# Interface replacements in a minibinder against an SMI1-KNR4 protein

The target is an SMI1-KNR4 cell-wall protein from Alphaproteobacteria.

Target sequence: MVAVKIREAVELLKKHDDGLVSPILPPDDDIIQYVEGEIGLKLPADYRYLVQNAGHIVLSKELLYLRADGEGRSNIIPSIAIARESGVPNDWLPICRDNGDYYCLLPDGSVELWSHDQMFEERWSDLADWVVDSFINGN

Starting binder sequence: SEEELAEELRDLVAEFARAFSRSDDPEEKYDILKRLYARIQQAADQGPPSSAQSEAWDTYKDLVIAFKARERRAQ

In silico complex, binder last:
């Protein structure tokens, strides 16, 4: 179910863990199920793997974190609500915050930058490519 | 009181953020962030969850992101 490609991307991401980490623990299965109920979306296996194994790692961007509360601006539950109000389709999954923009995982498995200003259209063919190119390498 | 603890936490975070901003030394910046994490965790251990704690953690993460973004540019 979890692709080799995402497992390899997560192993590379773990090498960038320098101890400046998020205090938010990676979500367990109960938190995953809670979030799915709140946002009305099934979380894809590759995304679940990413957040459960490396969701604490902070680089030049921050993954949206999963919790059962509404606290913090990078909590996925309030973040997806804000994104939907701004016109993001209900079946896109915001995964990472970059200032006022969101990287979203689409139903076809690609990742796309949703820009508040709609200045640029950037896409990655899958989550693993996004992790390496954008999250790790800063693009 | 909870209100006093929240204000003390906000003041503490502001002091660390100012020290971070004034430093030009990456090793010092790293140490500031490590110490800030420890101080926020200590405050969080002393009371129930609060919006002040969430704000403190958001500020910490913003500083980490800024630190990592500058570090990448230096490559």
């Amino acid at each position: 179910m979890v692709a080799v490609k995402i497992r390899e991307a997560v192993e590379l991401l773990k090498k960038h863990d320098d101890g400046l980490v998020s205090p938010i623990l990676p979500p367990d299965d109960d938190i995953i199920q809670y979030v799915e109920g709140e946002i009305g979306l099934k979380l894809p296996a590759d995304y679940r793997y990413l957040v459960q194994n490396a969701g604490h790692i902070v680089l030049s961007k921050e993954l949206l974190y999963l919790r059962a509360d509404g606290e913090g601006r990078s909590n996925i539950i309030p973040s997806i609500a804000i994104a939907r109000e701004s016109g993001v389709p209900n079946d896109w999954l915001p995964i990472c915050r970059d200032n006022g923009d969101y990287y979203c995982l689409l139903p076809d498995g690609s990742v796309e930058l949703w820009s508040h200003d709609q200045m640029f259209e950037e896409r990655w063919s899958d989550l693993a490519d996004w992790v390496v190119d954008s999250f790790i390498n800063g693009n | 009181s909870e209100e006093e603890l929240a204000e003390e936490l906000r003041d503490l975070v502001a002091e660390f953020a100012r020290a971070f901003s004034r430093s030009d030394d990456p090793e010092e910046k790293y140490d500031i962030l490590k110490r800030l994490y420890a101080r926020i965790q200590q405050a969080a251990d002393q009371g129930p969850p609060s919006s002040a704690q969430s704000e403190a953690w958001d500020t910490y993460k913003d500083l980490v992101i800024a630190f990592k973004a500058r570090e990448r540019r230096a490559q």

All structures here are predictions, and every change in binding is a computational model's assessment of them, not a measurement.

## Y30->V + D62->S

Y30->V in binder helix 2 with D62->S in helix 3 is predicted to be deleterious. Valine still touches target L20 but lacks tyrosine's hydrogen bond to the target D18 backbone, and binder K34 loses its bond to the target G19 backbone. Serine reduces a salt bridge with target R73 to a hydrogen bond. Either replacement could be responsible, and the starting design remains the parent.

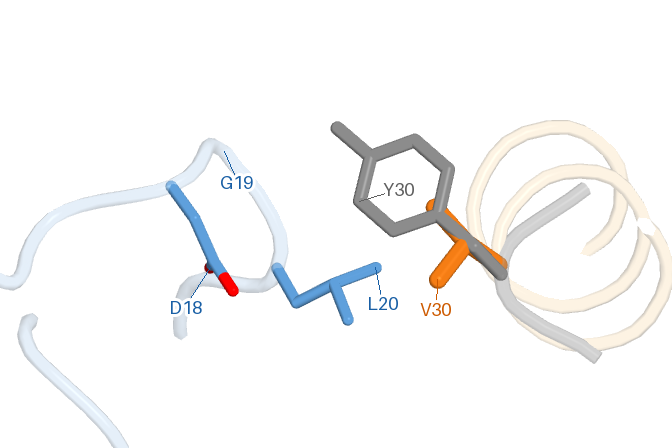
Y30->V near target D18, G19 and L20, with the old side chain gray, the new one orange and target residues blue. These views use one predicted model apiece and draw its polar contacts as dashes; some don't hold up in repeat predictions, and the text doesn't count them.

## D62->N + F67->W

Predicted affinity is lower for D62->N + F67->W, both in helix 3. Uncharged asparagine gives up the salt bridge and only grazes target R73. Tryptophan keeps phenylalanine's contact with target L20, but binder K68 loses its own, perhaps crowded by the larger ring.

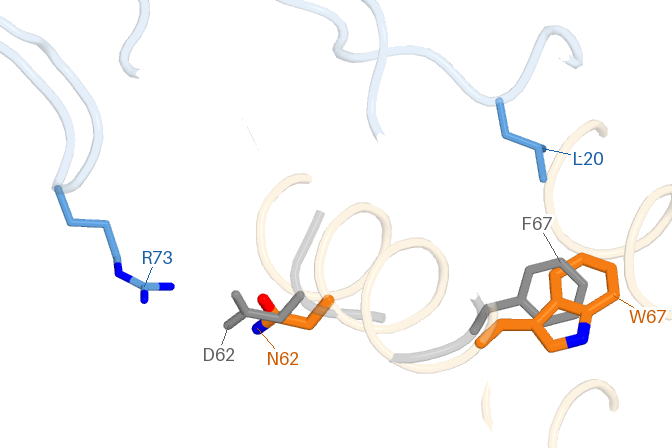
D62->N and F67->W with target L20 and R73.

## D58->E + Y60->H

The helix 3 mutant D58->E + Y60->H is inferior by the score. Glutamate trades a backbone hydrogen bond and packing with target R73 for a salt bridge, and adds a hydrogen bond to target Y65. The shorter histidine loses tyrosine's hydrogen bond to the target V21 backbone, so poorer reach at position 60 may outweigh those gains.

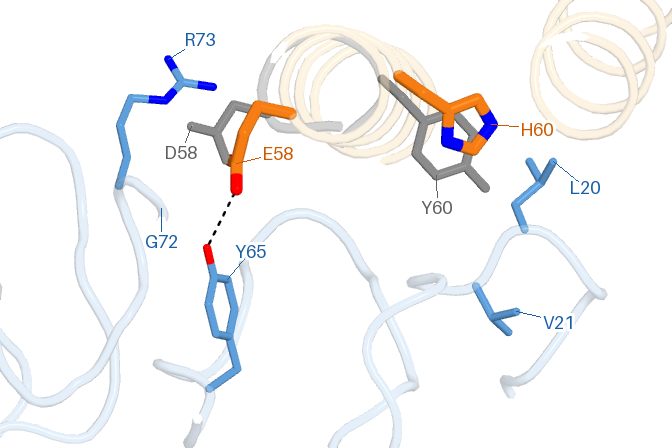
D58->E and Y60->H with target V21, Y65 and R73.

## K61->R + K68->Q

K61->R + K68->Q, in helix 3, is expected to hurt. Arginine keeps the salt bridge to target E62 and adds a hydrogen bond to target Y65. Glutamine still touches target L59, but swaps lysine's salt bridge with target D18 for a hydrogen bond and lets go of target L20 and the V58 backbone. Lysine's length and charge plausibly both matter at position 68.

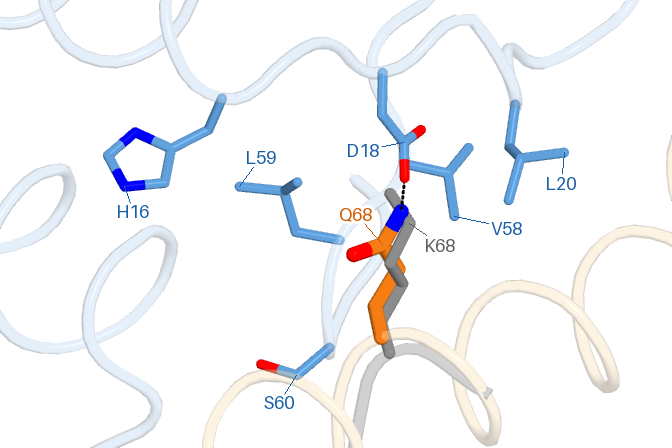
K68->Q among target D18, L20, V58 and L59.

## Y37->F + D58->E

Y37->F in helix 2 with D58->E is predicted to be neutral, so the parent stays. Phenylalanine rests against target P23 as tyrosine does, suggesting that this contact needs no hydroxyl. Glutamate forms a salt bridge with target R73 in place of the backbone hydrogen bond, possibly an even exchange.

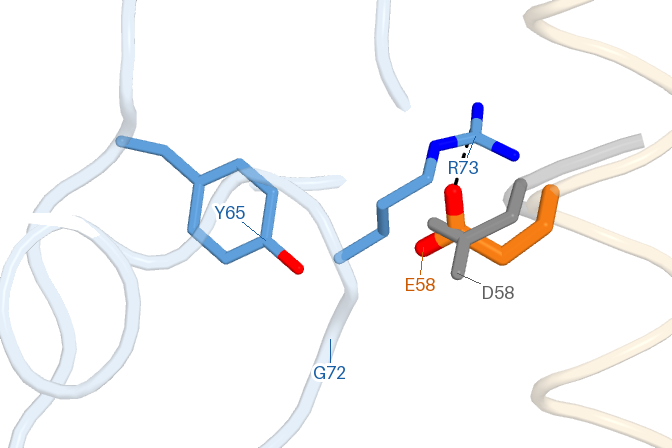
D58->E beside target Y65, G72 and R73.

## Y30->L + K61->R

Predicted binding is weaker with Y30->L + K61->R. Arginine again reaches target Y65 while holding E62. Leucine touches target L20 but cannot bond to the D18 backbone, and binder K34 and K68 also lose their backbone partners, target G19 and V58. Both mutants lacking binder Y30 loosen the hold on this loop, hinting that tyrosine helps position it.

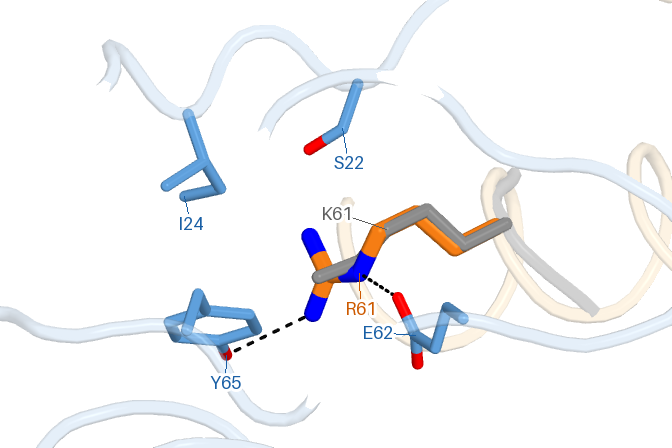
K61->R with target S22, E62 and Y65.

## I65->L + K68->R

I65->L + K68->R, in helix 3, is predicted to be strongly deleterious. Leucine keeps isoleucine's contacts with target V58, S60 and K61 and adds E62. Arginine retains the salt bridge to target D18 and adds a hydrogen bond to the target L20 backbone. These richer contacts do not explain the large drop.

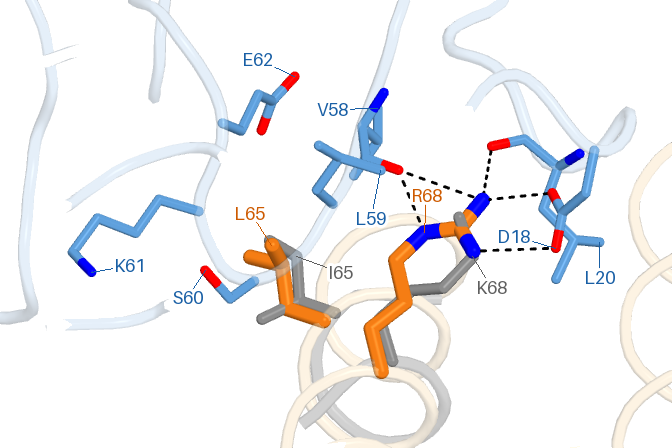
I65->L and K68->R with target D18, L20 and V58 through E62.

## K34->S + K68->L

Predicted affinity is far lower when K34->S in helix 2 accompanies K68->L. The mutant cannot be placed reliably on the target, so its contacts are unknown. In the parent, these lysines bond to the backbones of target G19 and V58, and binder K68 pairs with target D18. Serine is probably too short to substitute, and leucine has no polar tip.

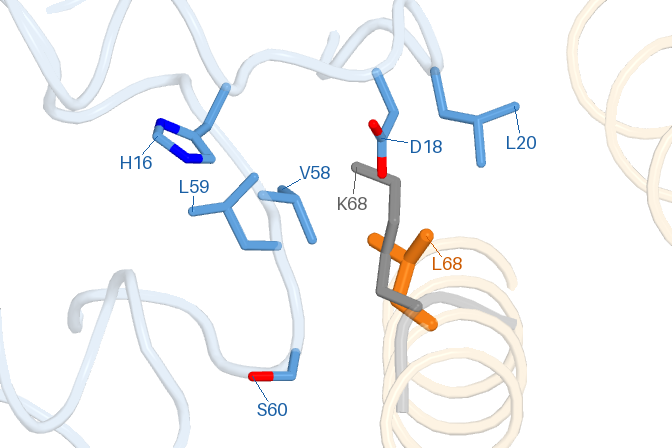
K68->L near target D18, L20, V58 and L59.

## Y37->I + V64->F

Y37->I + V64->F is expected to hurt badly, and no dependable binding geometry emerges. In the parent, binder Y37 lies against target P23, while V64 in helix 3 fits against target L20 and V58. Phenylalanine may overfill that space, and branched isoleucine may match proline less well than a flat ring.

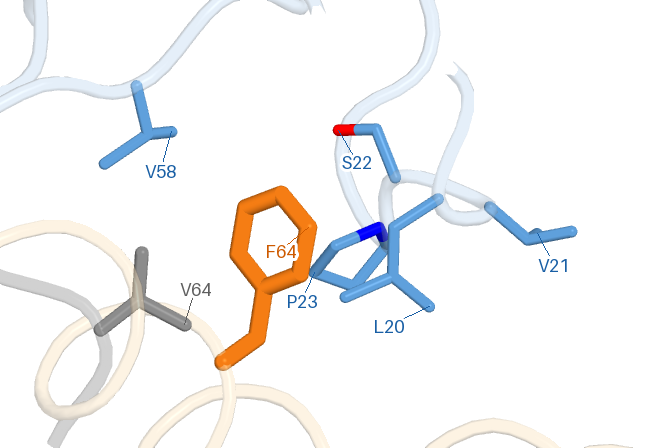
V64->F among target L20, V21, P23 and V58.

## D45->A + K61->I

D45->A + K61->I is predicted to be beneficial and becomes the parent. Position 45, in helix 2, has no persistent target contact before or after. Isoleucine gives up the salt bridge to target E62 but still touches that residue and reaches target P23. Nonpolar packing may suit this spot better than a flexible charge, though an indirect contribution from alanine cannot be excluded.

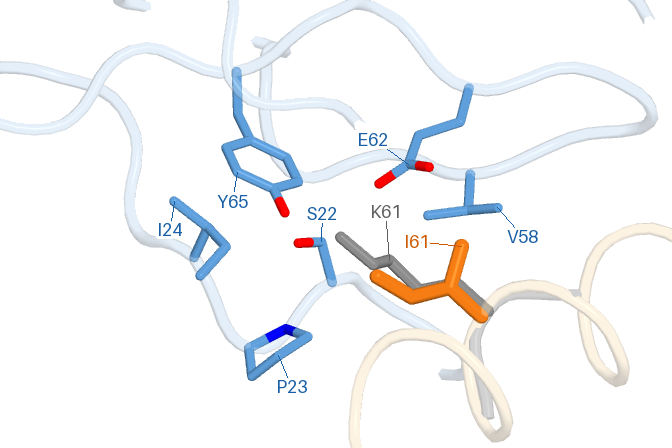
K61->I with target S22, P23 and E62.

## D58->E + R72->L

Predicted binding is stronger with D58->E + R72->L, in helix 3, and both are carried into the new parent. Glutamate stays against target R73 without the bond to its backbone. Leucine keeps contact with target N137 but drops arginine's contact with G138 and bond to the I136 backbone. Binder I61 shifts from target P23 to S22, and binder S54 loses a hydrogen bond to target E71.

The contacts do not explain the gain. The earlier neutral mutant containing D58->E hints at a role for leucine, but neither replacement is tested alone.

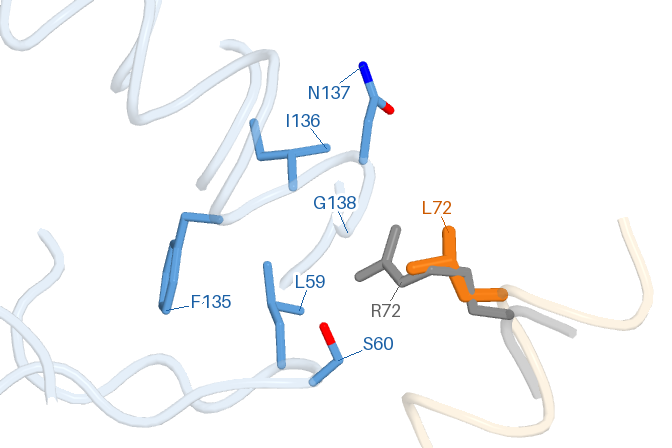
R72->L near target S60, I136, N137 and G138.

## I61->V + I65->P

I61->V + I65->P is far inferior to the new parent by the score, and its placement on the target is uncertain. The parent's isoleucines touch target S22 and E62 from position 61, and target S60 and K61 from position 65. Proline lacks the amide hydrogen a helix relies on and probably distorts helix 3, while valine has less reach.

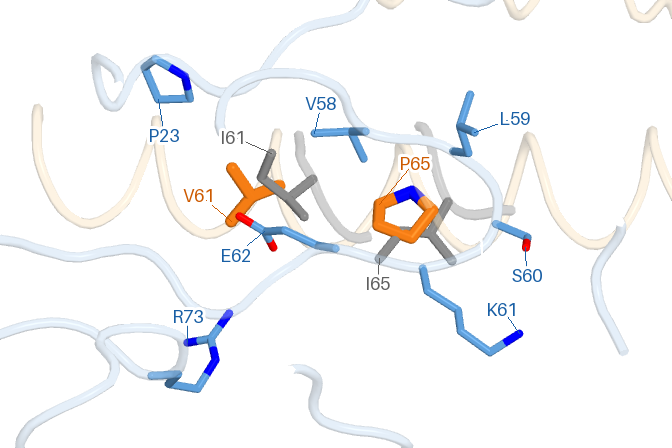
I61->V and I65->P with target P23, S60, K61 and E62.

## W57->F + A69->L

The helix 3 pair W57->F + A69->L has lower predicted affinity. Phenylalanine still meets target P23, leucine firms up alanine's marginal contact with target S60, and binder E58 gains a backbone hydrogen bond with target R73. No lost contact accounts for the result, although the smaller ring may cover the proline less fully.

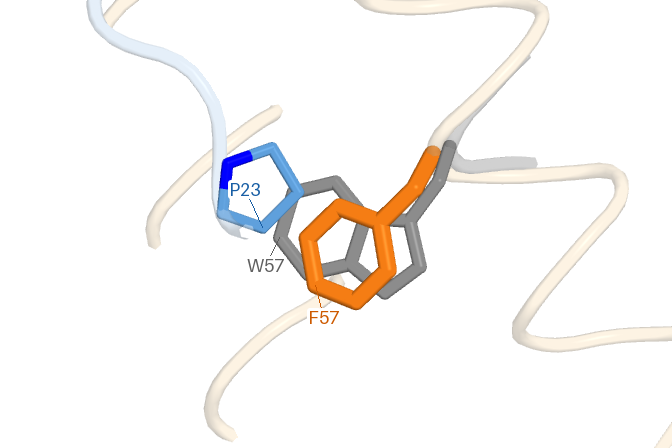
W57->F beside target P23.

## W57->K + Y60->L

Predicted binding is much weaker for W57->K + Y60->L. Lysine touches target P23 but offers it no aromatic face. Leucine loses the bond to the target V21 backbone and finds no lasting contact. Binder I61 and I65 gain packing, but K34 and K68 lose their bonds to target G19 and V58, suggesting that the disturbance spreads along the interface.

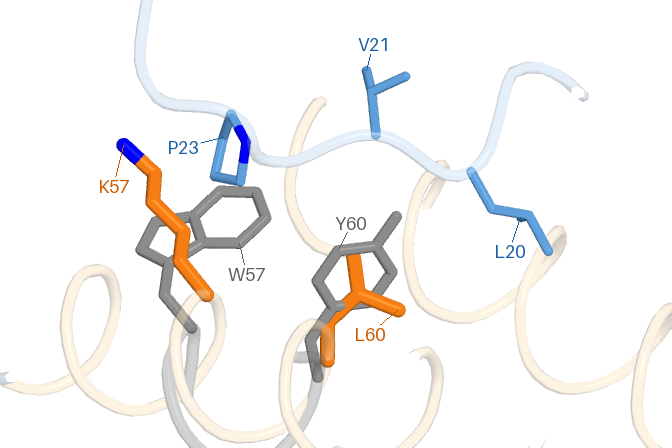
W57->K and Y60->L with target L20, V21 and P23.

## E58->T + F67->V

E58->T + F67->V is predicted to be deleterious. Threonine maintains contact with target R73, whereas valine scarcely reaches target L20. Binder K34 loses its bond to target G19, and the bond from binder Y30 moves from the backbone to the side chain of target D18. Reduced burial of target L20 is a plausible cost.

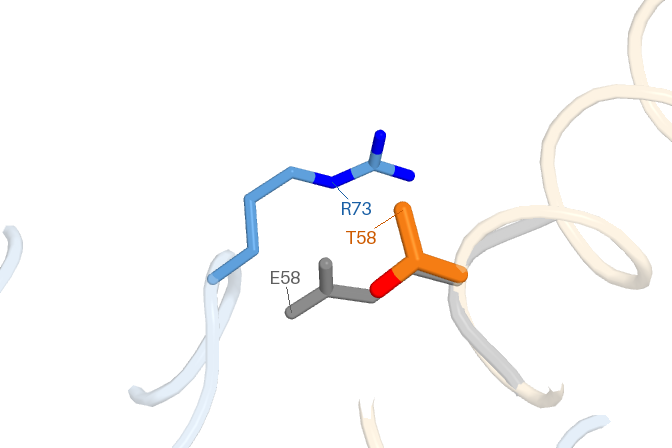
E58->T beside target R73.

## Y60->F + I65->M

Y60->F + I65->M is predicted to be neutral and is not kept. Phenylalanine exchanges the bond to target V21 for contact with L20, and methionine adds target E62 to its contacts with S60 and K61. Binder I61 gains target V58, while binder K34 loses its bond to target G19. Added packing may offset the missing hydrogen bonds.

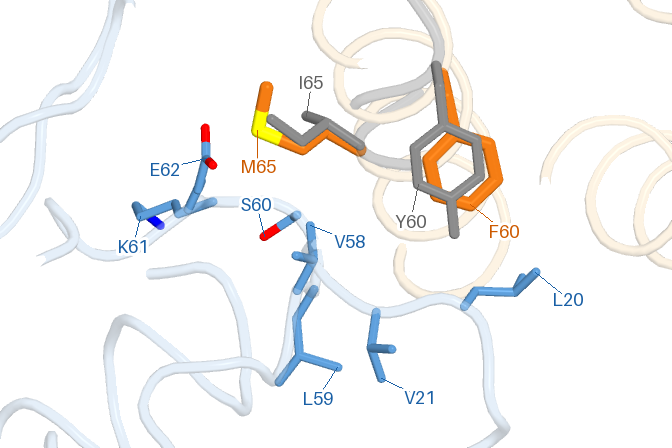
Y60->F and I65->M with target L20, V21, S60, K61 and E62.

## The final design and what the target wants

The best design carries D45->A + D58->E + K61->I + R72->L. Its predicted binding is far stronger than the starting design's, and its interface is modelled with confidence.

Final binder sequence: SEEELAEELRDLVAEFARAFSRSDDPEEKYDILKRLYARIQQAAAQGPPSSAQSEAWETYIDLVIAFKARELRAQ

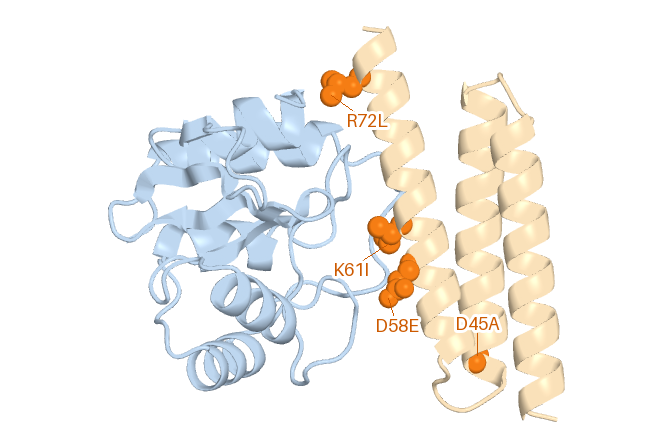
The final complex, with the target pale blue, the binder pale orange and side chains that differ from the start as orange spheres.

Because replacements come in pairs, preferences at single positions are inferences. The predictions favor surrounding target L20 with binder Y30, L33, K34, V64, F67 and K68, and setting aromatic rings at positions 37 and 57 against target P23. They favor tyrosine at 30 for the target D18 backbone, lysine at 68 for target D18 and V58, and aspartate at 62 for target R73. Position 60 appears to need a ring the size of tyrosine or phenylalanine. Nonpolar side chains are favored at 61 and 72, while 65 accepts isoleucine or methionine and 58 accepts either acid.

The predictions disfavor mutants that shrink the aromatic residues at 30, 57 or 67, enlarge V64, neutralize D62, put proline in helix 3 or replace K68, even with arginine. Extra polar contacts alone do not reliably raise predicted affinity for this target.